The target is a PAS domain S-box-containing protein from Loktanella.

Target sequence (possibly a single domain of the protein): MTQLNMTEVAKRLDGANIPLTIADATRPDMPLCYVNPAFCTATGYDSEQVIGKNCRFLQGDLDNDTARLKMRRGLAQRTGFQVVFRNKRADGSTFDNLVIIEPLTDAEGELLYVVGSQFVLKDGMQAEQTNSAGQGIVREIDKLLQLNERLRATSRQALARSMAASVKLWLER

Starting nanobody, numbered sequentially along the chain: EVQLVESGGGVVQPGGSLRLSCVASRITVSDHDMAWYRQTPGNQRDWLATIYSDGEIVYADSVKGRFTVSRDNAKNTVYLQMNSLRPEDTALYYCRDEQEAYWGQGTLVTVSS

A model of the two together, with the target as the first chain:
Amino acid sequence: MTQLNMTEVAKRLDGANIPLTIADATRPDMPLCYVNPAFCTATGYDSEQVIGKNCRFLQGDLDNDTARLKMRRGLAQRTGFQVVFRNKRADGSTFDNLVIIEPLTDAEGELLYVVGSQFVLKDGMQAEQTNSAGQGIVREIDKLLQLNERLRATSRQALARSMAASVKLWLER
Amino acid sequence: EVQLVESGGGVVQPGGSLRLSCVASRITVSDHDMAWYRQTPGNQRDWLATIYSDGEIVYADSVKGRFTVSRDNAKNTVYLQMNSLRPEDTALYYCRDEQEAYWGQGTLVTVSS
């Protein structure tokens, strides 16, 4: 089984204060399979409006060409990365969204899930300050993957090869 | 079913150039995201570059500036132009259809003096 248990995902992640998304990379166009309440609050969308869609819906007609290139390159490399998108809320207001992306792969390197942590950028906020908040989210997702031994083994291998290797080593204890 | 056939590999001296070809059948390469990978024995395949169906191209840092991807839609072929080759570029090179997760058979490139 290569599927996350969404009941267990919700139990662990619904209470997080950071907007979170999980996309299913095993399906065409990487549709969202999970968003938490913090995401819904930050964007103004209900989960029913967004599950099954690629997260690009947040971009609308805003100019994100450079960010889209960075997303494509980062996903192709299967490494953790961050990218800033210009996004639009359900009410039409815009914001800059720092998204920390953690790809999760199987043992063969095939992409299974893409985890996104979103941070609304404000005056004086810097990207490096938000990177450490994303580390906590990777730990929570890796704990959920312990409930699926195949995904757990794959996540540890992927994290050891990526910038999140510390999270995998922390879980091996 | 999808078939991808790589060719153009061979032996070349450091600093040399090669052009690899990936001829596709049963798909139209311009409708798919097509990628090049390489592999050395005992290691995972390394991603090198992707040409997306919309024409956008991305490269891995290790090959940016030395390798160029292109495609010829009339010949249903994707190319990898490799310049300034180094001994560490020695590998089996594969093309892949990213939507269908199909791999070609690979073509061997050896860079040695």

All the structures and binding outcomes here are computer predictions, not measurements.

The first mutant is D54G, in the nanobody's CDR2, where D54 forms a salt bridge with the target's R72. By the model, it is far less likely to bind than the starting design, and it has no reliable placement on the target. Glycine removes the carboxylate and makes the backbone more flexible, and either could unsettle the loop's hold on R72.

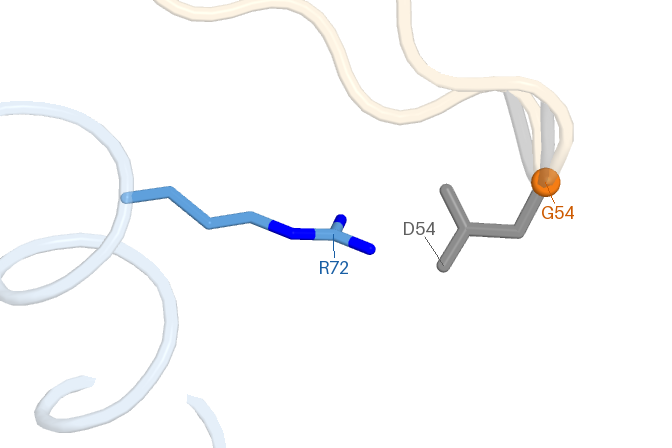
D54G overlaid on the earlier pose near R72, with the old side chain in gray, the new residue in orange and the target in blue. The close-ups each come from a single predicted structure, whose polar contacts are dashed; the description keeps to bonds found in a majority of the models.

E56Y changes another CDR2 acid, one that lies against the target's L69 and R72 and pairs with the charge of R72. This is computed to be strongly unfavorable, with no dependable bound structure. Tyrosine could in principle cover a leucine or stack on an arginine, but that apparently cannot replace the negative charge.

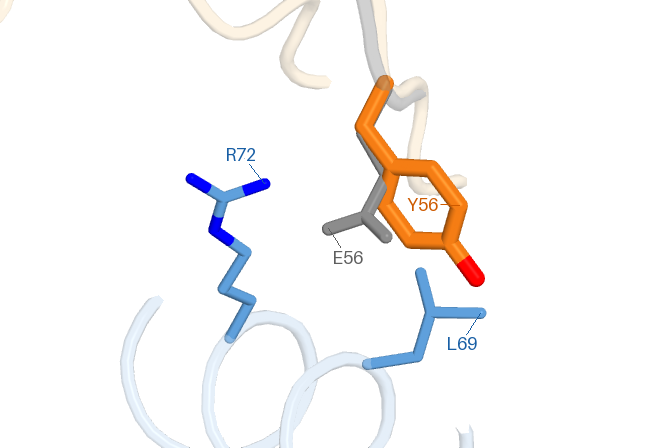
E56Y superimposed on the earlier pose, with the target's L69 and R72.

In CDR3, R96 makes a salt bridge to the target's E110 while sitting close to the like-charged target residue R78. The R96M mutant is much less likely to bind, by the model, which cannot dock it convincingly. Methionine removes the attraction and the repulsion together, so the pairing with E110 seems to be worth more than the proximity to R78 costs.

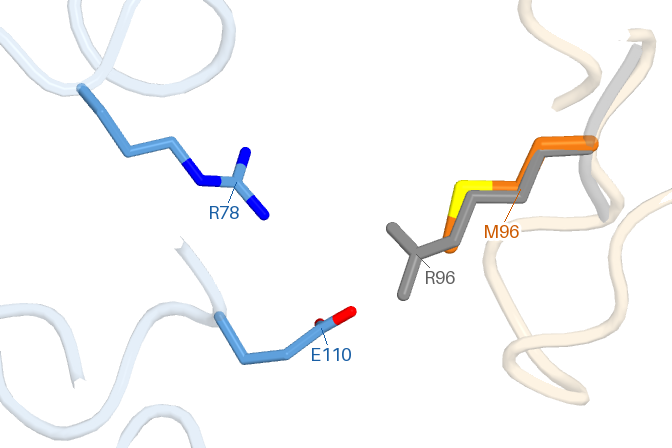
R96M overlaid on the earlier pose, beside the target's R78 and E110.

Y52F removes the hydroxyl from a CDR2 tyrosine that rests against the target's R72 and hydrogen bonds to its backbone. The computed effect is very unfavorable, and the pose becomes uncertain. Since the ring is retained, the likely explanation is that the starting design depends on that hydrogen bond.

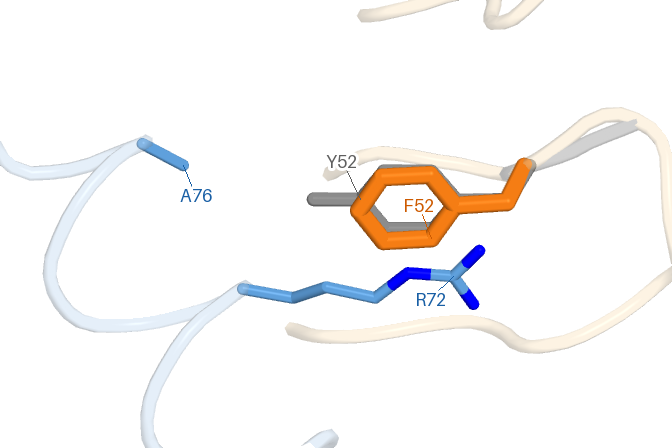
Y52F laid onto the earlier pose, with the target's R72 and A76.

Y59D replaces a CDR2 residue that hydrogen bonds to the target's R73 through its own backbone. The model finds this mutant more likely to bind, and it becomes the best design so far. D59 keeps the backbone bond, and the only addition is that the nanobody's K64 now lies near R73, a like-charge pairing. The contacts therefore don't explain the gain, though extra negative charge may suit this arginine-rich face of the target from a distance.

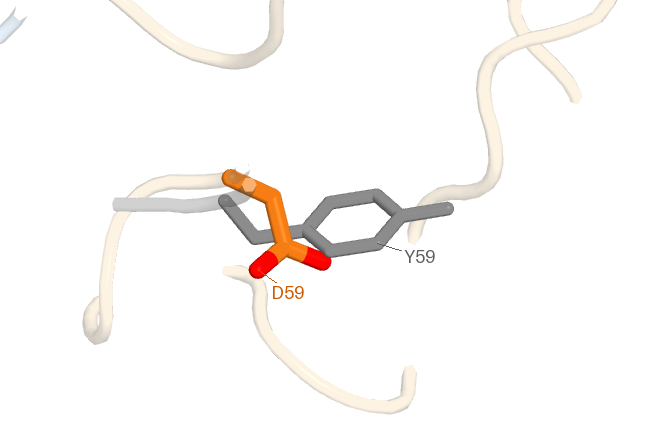
The Y59D site, with no target residue near enough to be drawn.

With D59 in place, Y52I puts a branched aliphatic side chain where the tyrosine leans on the target's R72 and bonds to its backbone. Binding is far less likely, by the model, and no trustworthy complex emerges. Isoleucine is hydrophobic, but it lacks both the hydroxyl and the flat face that probably suits an arginine neighbor.

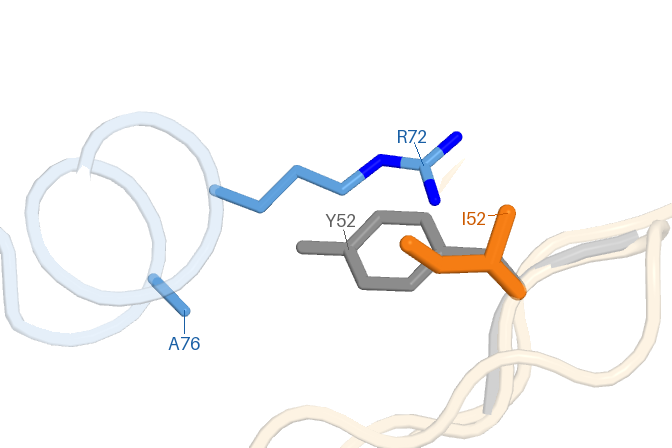
Y52I superimposed on the earlier pose, near the target's R72 and A76.

Y52R swaps the same tyrosine, with its ring contact and hydrogen bond to R72, for arginine. The mutation is computed to be highly unfavorable and leaves the binding mode unresolved. Arginine can donate hydrogen bonds, but it also brings a positive charge up to the target's R72, which plausibly works against the nanobody's nearby acids.

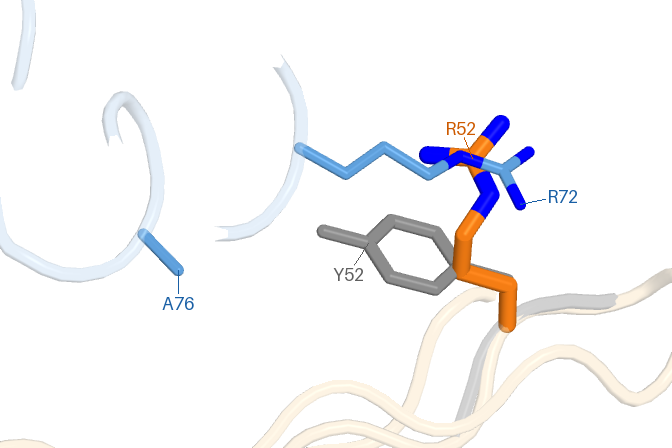
Y52R overlaid on the earlier pose, alongside the target's R72 and A76.

D54E lengthens the aspartate that pairs with the target's R72 by one methylene. This mutant is less likely to bind than the best design so far, by the model. E54 still makes the salt bridge, but the nanobody's Y52 loses its hydrogen bond to the R72 backbone. The longer side chain probably shifts the local geometry, so length seems to matter here as well as charge.

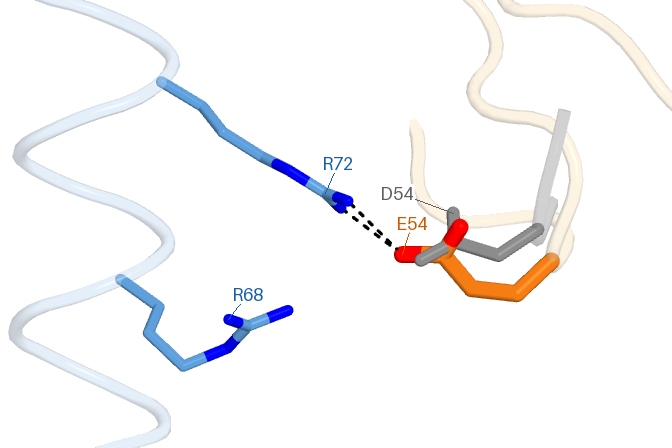
D54E with the target's R68 and R72.

I57L alters a CDR2 residue that only grazes the target's L69. The predicted likelihood of binding is essentially unchanged, so I57 stays. Leucine makes the same marginal contact, and the nanobody's K64 is no longer close to the target's R73. Exchanging similar hydrophobic residues at such a peripheral contact presumably matters little, and relieving that like-charge pairing brings no evident benefit.

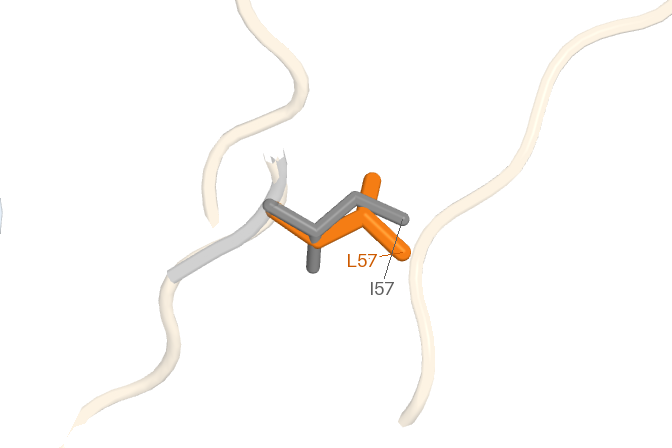
The I57L site, where no target residue is close enough to show.

Y52K puts a lysine in place of the tyrosine that lies along the target's R72 and bonds to its backbone. It is computed to be very unfavorable, and the nanobody finds no settled position. As with arginine, the likely trouble is losing the aromatic side chain while adding a positive charge next to another.

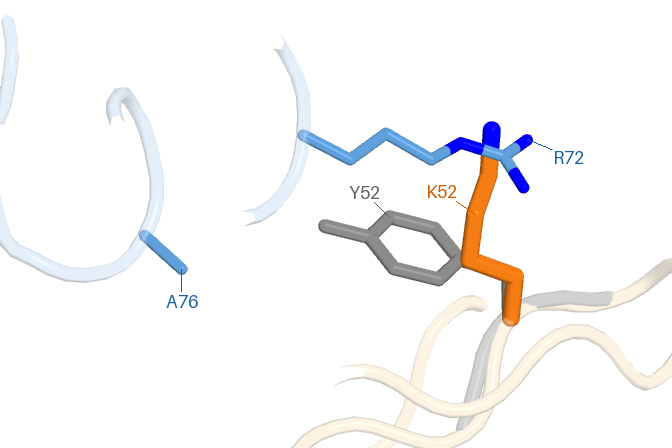
Y52K laid onto the earlier pose, with the target's R72 and A76.

E56D shortens the glutamate that touches the target's L69 and R72 and forms a salt bridge with the latter. The change is computed to be favorable, making this the best design so far. D56 keeps the L69 contact and the salt bridge, but no longer lies against R72. No contact is gained, so the reason is uncertain. A shorter, less flexible side chain may hold the same charge pair at a lower cost in lost motion.

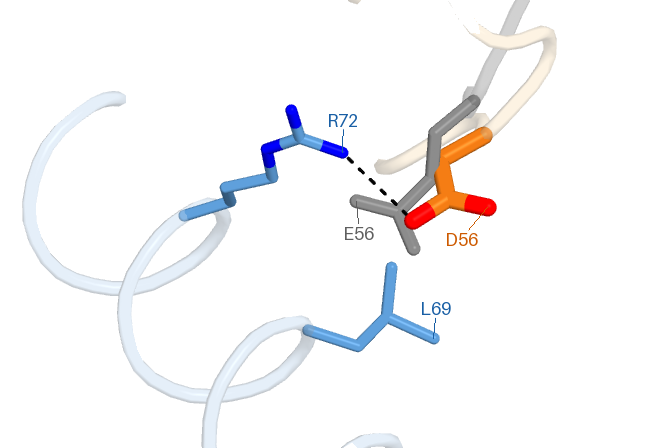
E56D beside the target's L69 and R72.

On the design carrying D56 and D59, D56S replaces the aspartate that contacts the target's L69 and pairs with R72. By the model, this mutant is far less likely to bind, and its placement is unreliable. Serine is small and polar but neutral, which suggests that a short side chain is only useful here if it keeps the charge.

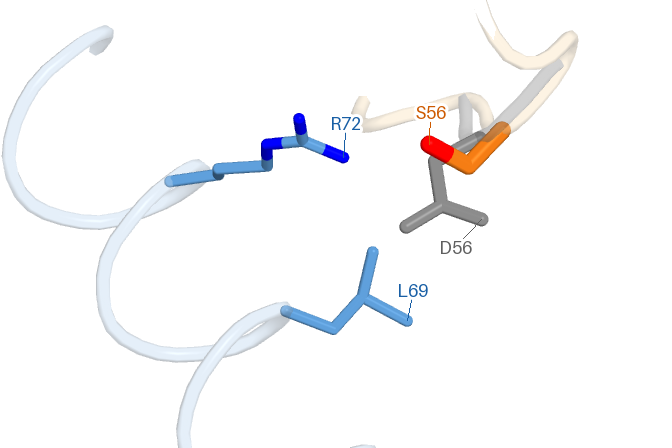
D56S overlaid on the earlier pose, near the target's L69 and R72.

D56Y trades the same L69 contact and R72 salt bridge for a large aromatic side chain. The computed result is strongly unfavorable, again without a credible pose. Both acids work at this position while small and large neutral residues fail, pointing to the carboxylate as the essential feature.

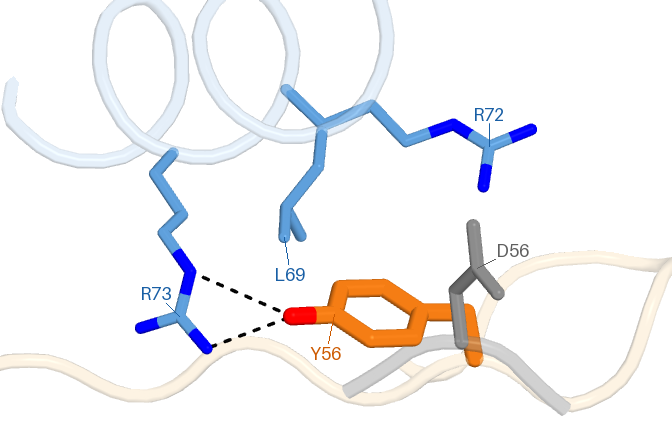
D56Y with the target's L69, R72 and R73.

A101R changes a CDR3 alanine that has no consistent contact with the target. The mutant is more likely to bind, by the model, and takes over as the best design so far. R101 forms a salt bridge with the target's E110 and hydrogen bonds to the backbone of its A25 and L111. Arginine's reach and multiple donor groups probably let it tie into loops that alanine cannot touch, joining the nanobody's R96 at E110.

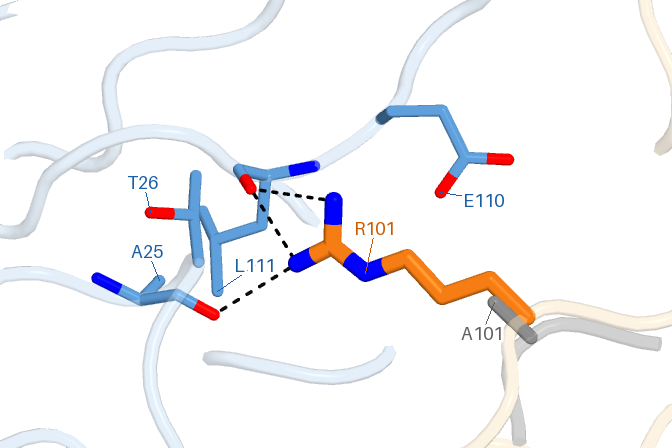
A101R among the target's A25, T26, E110 and L111.

Y52F is now made on the design with D56, D59 and R101, where Y52 still rests on the target's R72 but no longer hydrogen bonds to its backbone. The model sees about the same likelihood of binding, and tyrosine is kept. F52 preserves the contact with R72. The contrast with the starting design makes sense if the hydroxyl is dispensable once it is no longer making that bond, and the added CDR3 contacts may also cushion the change.

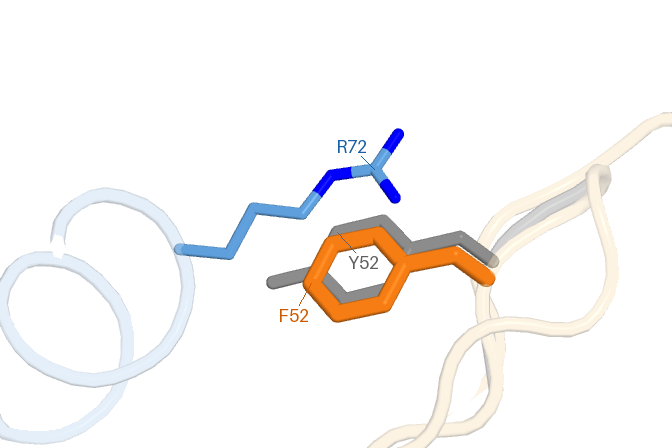
Y52F next to the target's R72.

Y52K is also repeated on this background, replacing the ring that lies against the target's R72. Lysine is computed to be highly unfavorable, with no well-defined complex. Even in a design that can spare the hydroxyl, a flexible, positively charged chain appears to be a poor substitute for the ring.

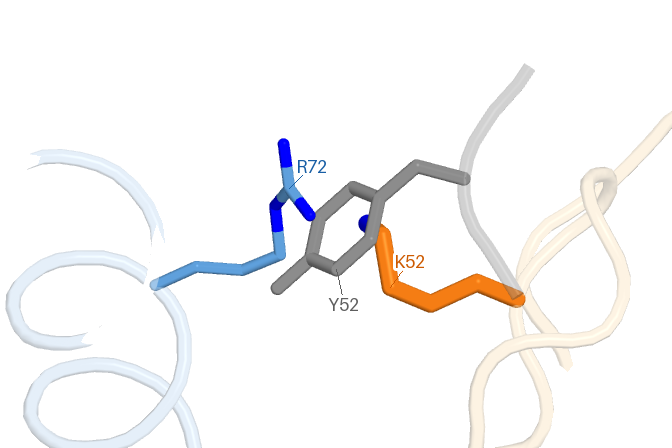
Y52K superimposed on the earlier pose at the target's R72.

E98S changes a CDR3 glutamate that just brushes the target's R78. By the model, the mutant is less likely to bind, so E98 remains. S98 has no persistent target contact. The lost contact alone seems too marginal to explain this, but the glutamate may help offset the positive charge where the nanobody's R96 approaches R78.

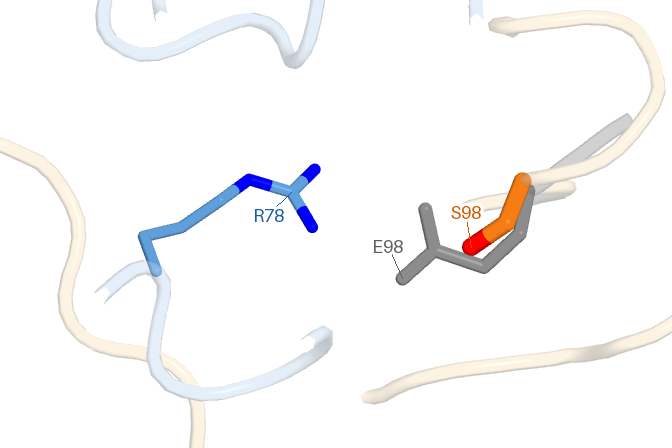
E98S near the target's R78.

Y52E puts an acid in place of the tyrosine resting on the target's R72. This is computed to be very unfavorable, and the model cannot place the mutant with any certainty. An opposite charge might seem a natural partner, but the nanobody's D54 and D56 already pair with R72. Another acid may crowd them while giving up the aromatic surface.

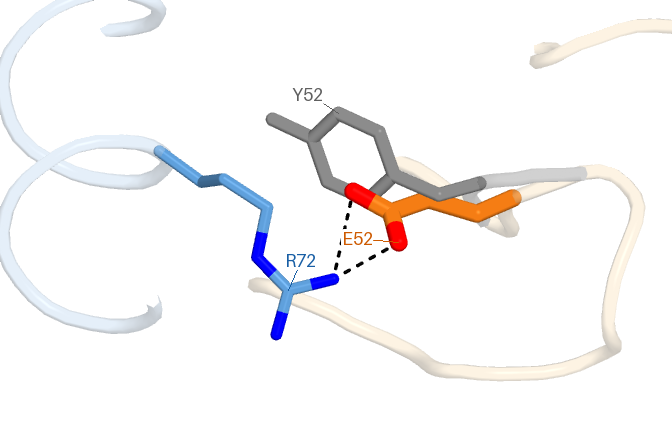
Y52E overlaid on the earlier pose, with the target's R72.

The best design overall carries E56D, Y59D and A101R. By the model, it is far more likely to bind than the starting nanobody, and its interface is predicted with confidence.

Final sequence: EVQLVESGGGVVQPGGSLRLSCVASRITVSDHDMAWYRQTPGNQRDWLATIYSDGDIVDADSVKGRFTVSRDNAKNTVYLQMNSLRPEDTALYYCRDEQERYWGQGTLVTVSS

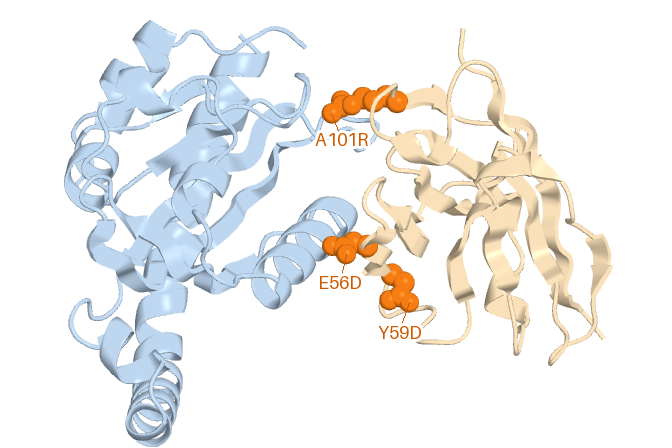
The final complex, with the target in pale blue, the nanobody in pale orange and the mutated side chains as orange spheres.

The predictions favor a binder that meets the target's helical R72 with acids and an aromatic ring. Aspartate is preferred over glutamate at both nanobody positions 54 and 56, and position 52 needs the ring. Tyrosine is the safer choice there, since phenylalanine is tolerated only in the design where the tyrosine's hydrogen bond is already absent. At the target's R73, the modelled interface uses the backbone of the nanobody's residue 59, where aspartate is favored over tyrosine, along with contact from V58 and a salt bridge from framework D61. Framework W47 covers the target's A76 and Q77, and Q44 bonds to the backbone of its A107, though none of Q44, W47, V58 and D61 is tested by mutation.

On the target's loops, the predictions favor positive charge. Arginines at nanobody positions 96 and 101 pair with E110, and R101 also reaches the backbone of A25 and L111. Glutamate is worth keeping at position 98, near the target's R78, while position 57 accepts either isoleucine or leucine. The changes to avoid are neutralizing the charges at 54, 56, 96 or 98, and replacing the ring at 52 with an aliphatic or charged side chain.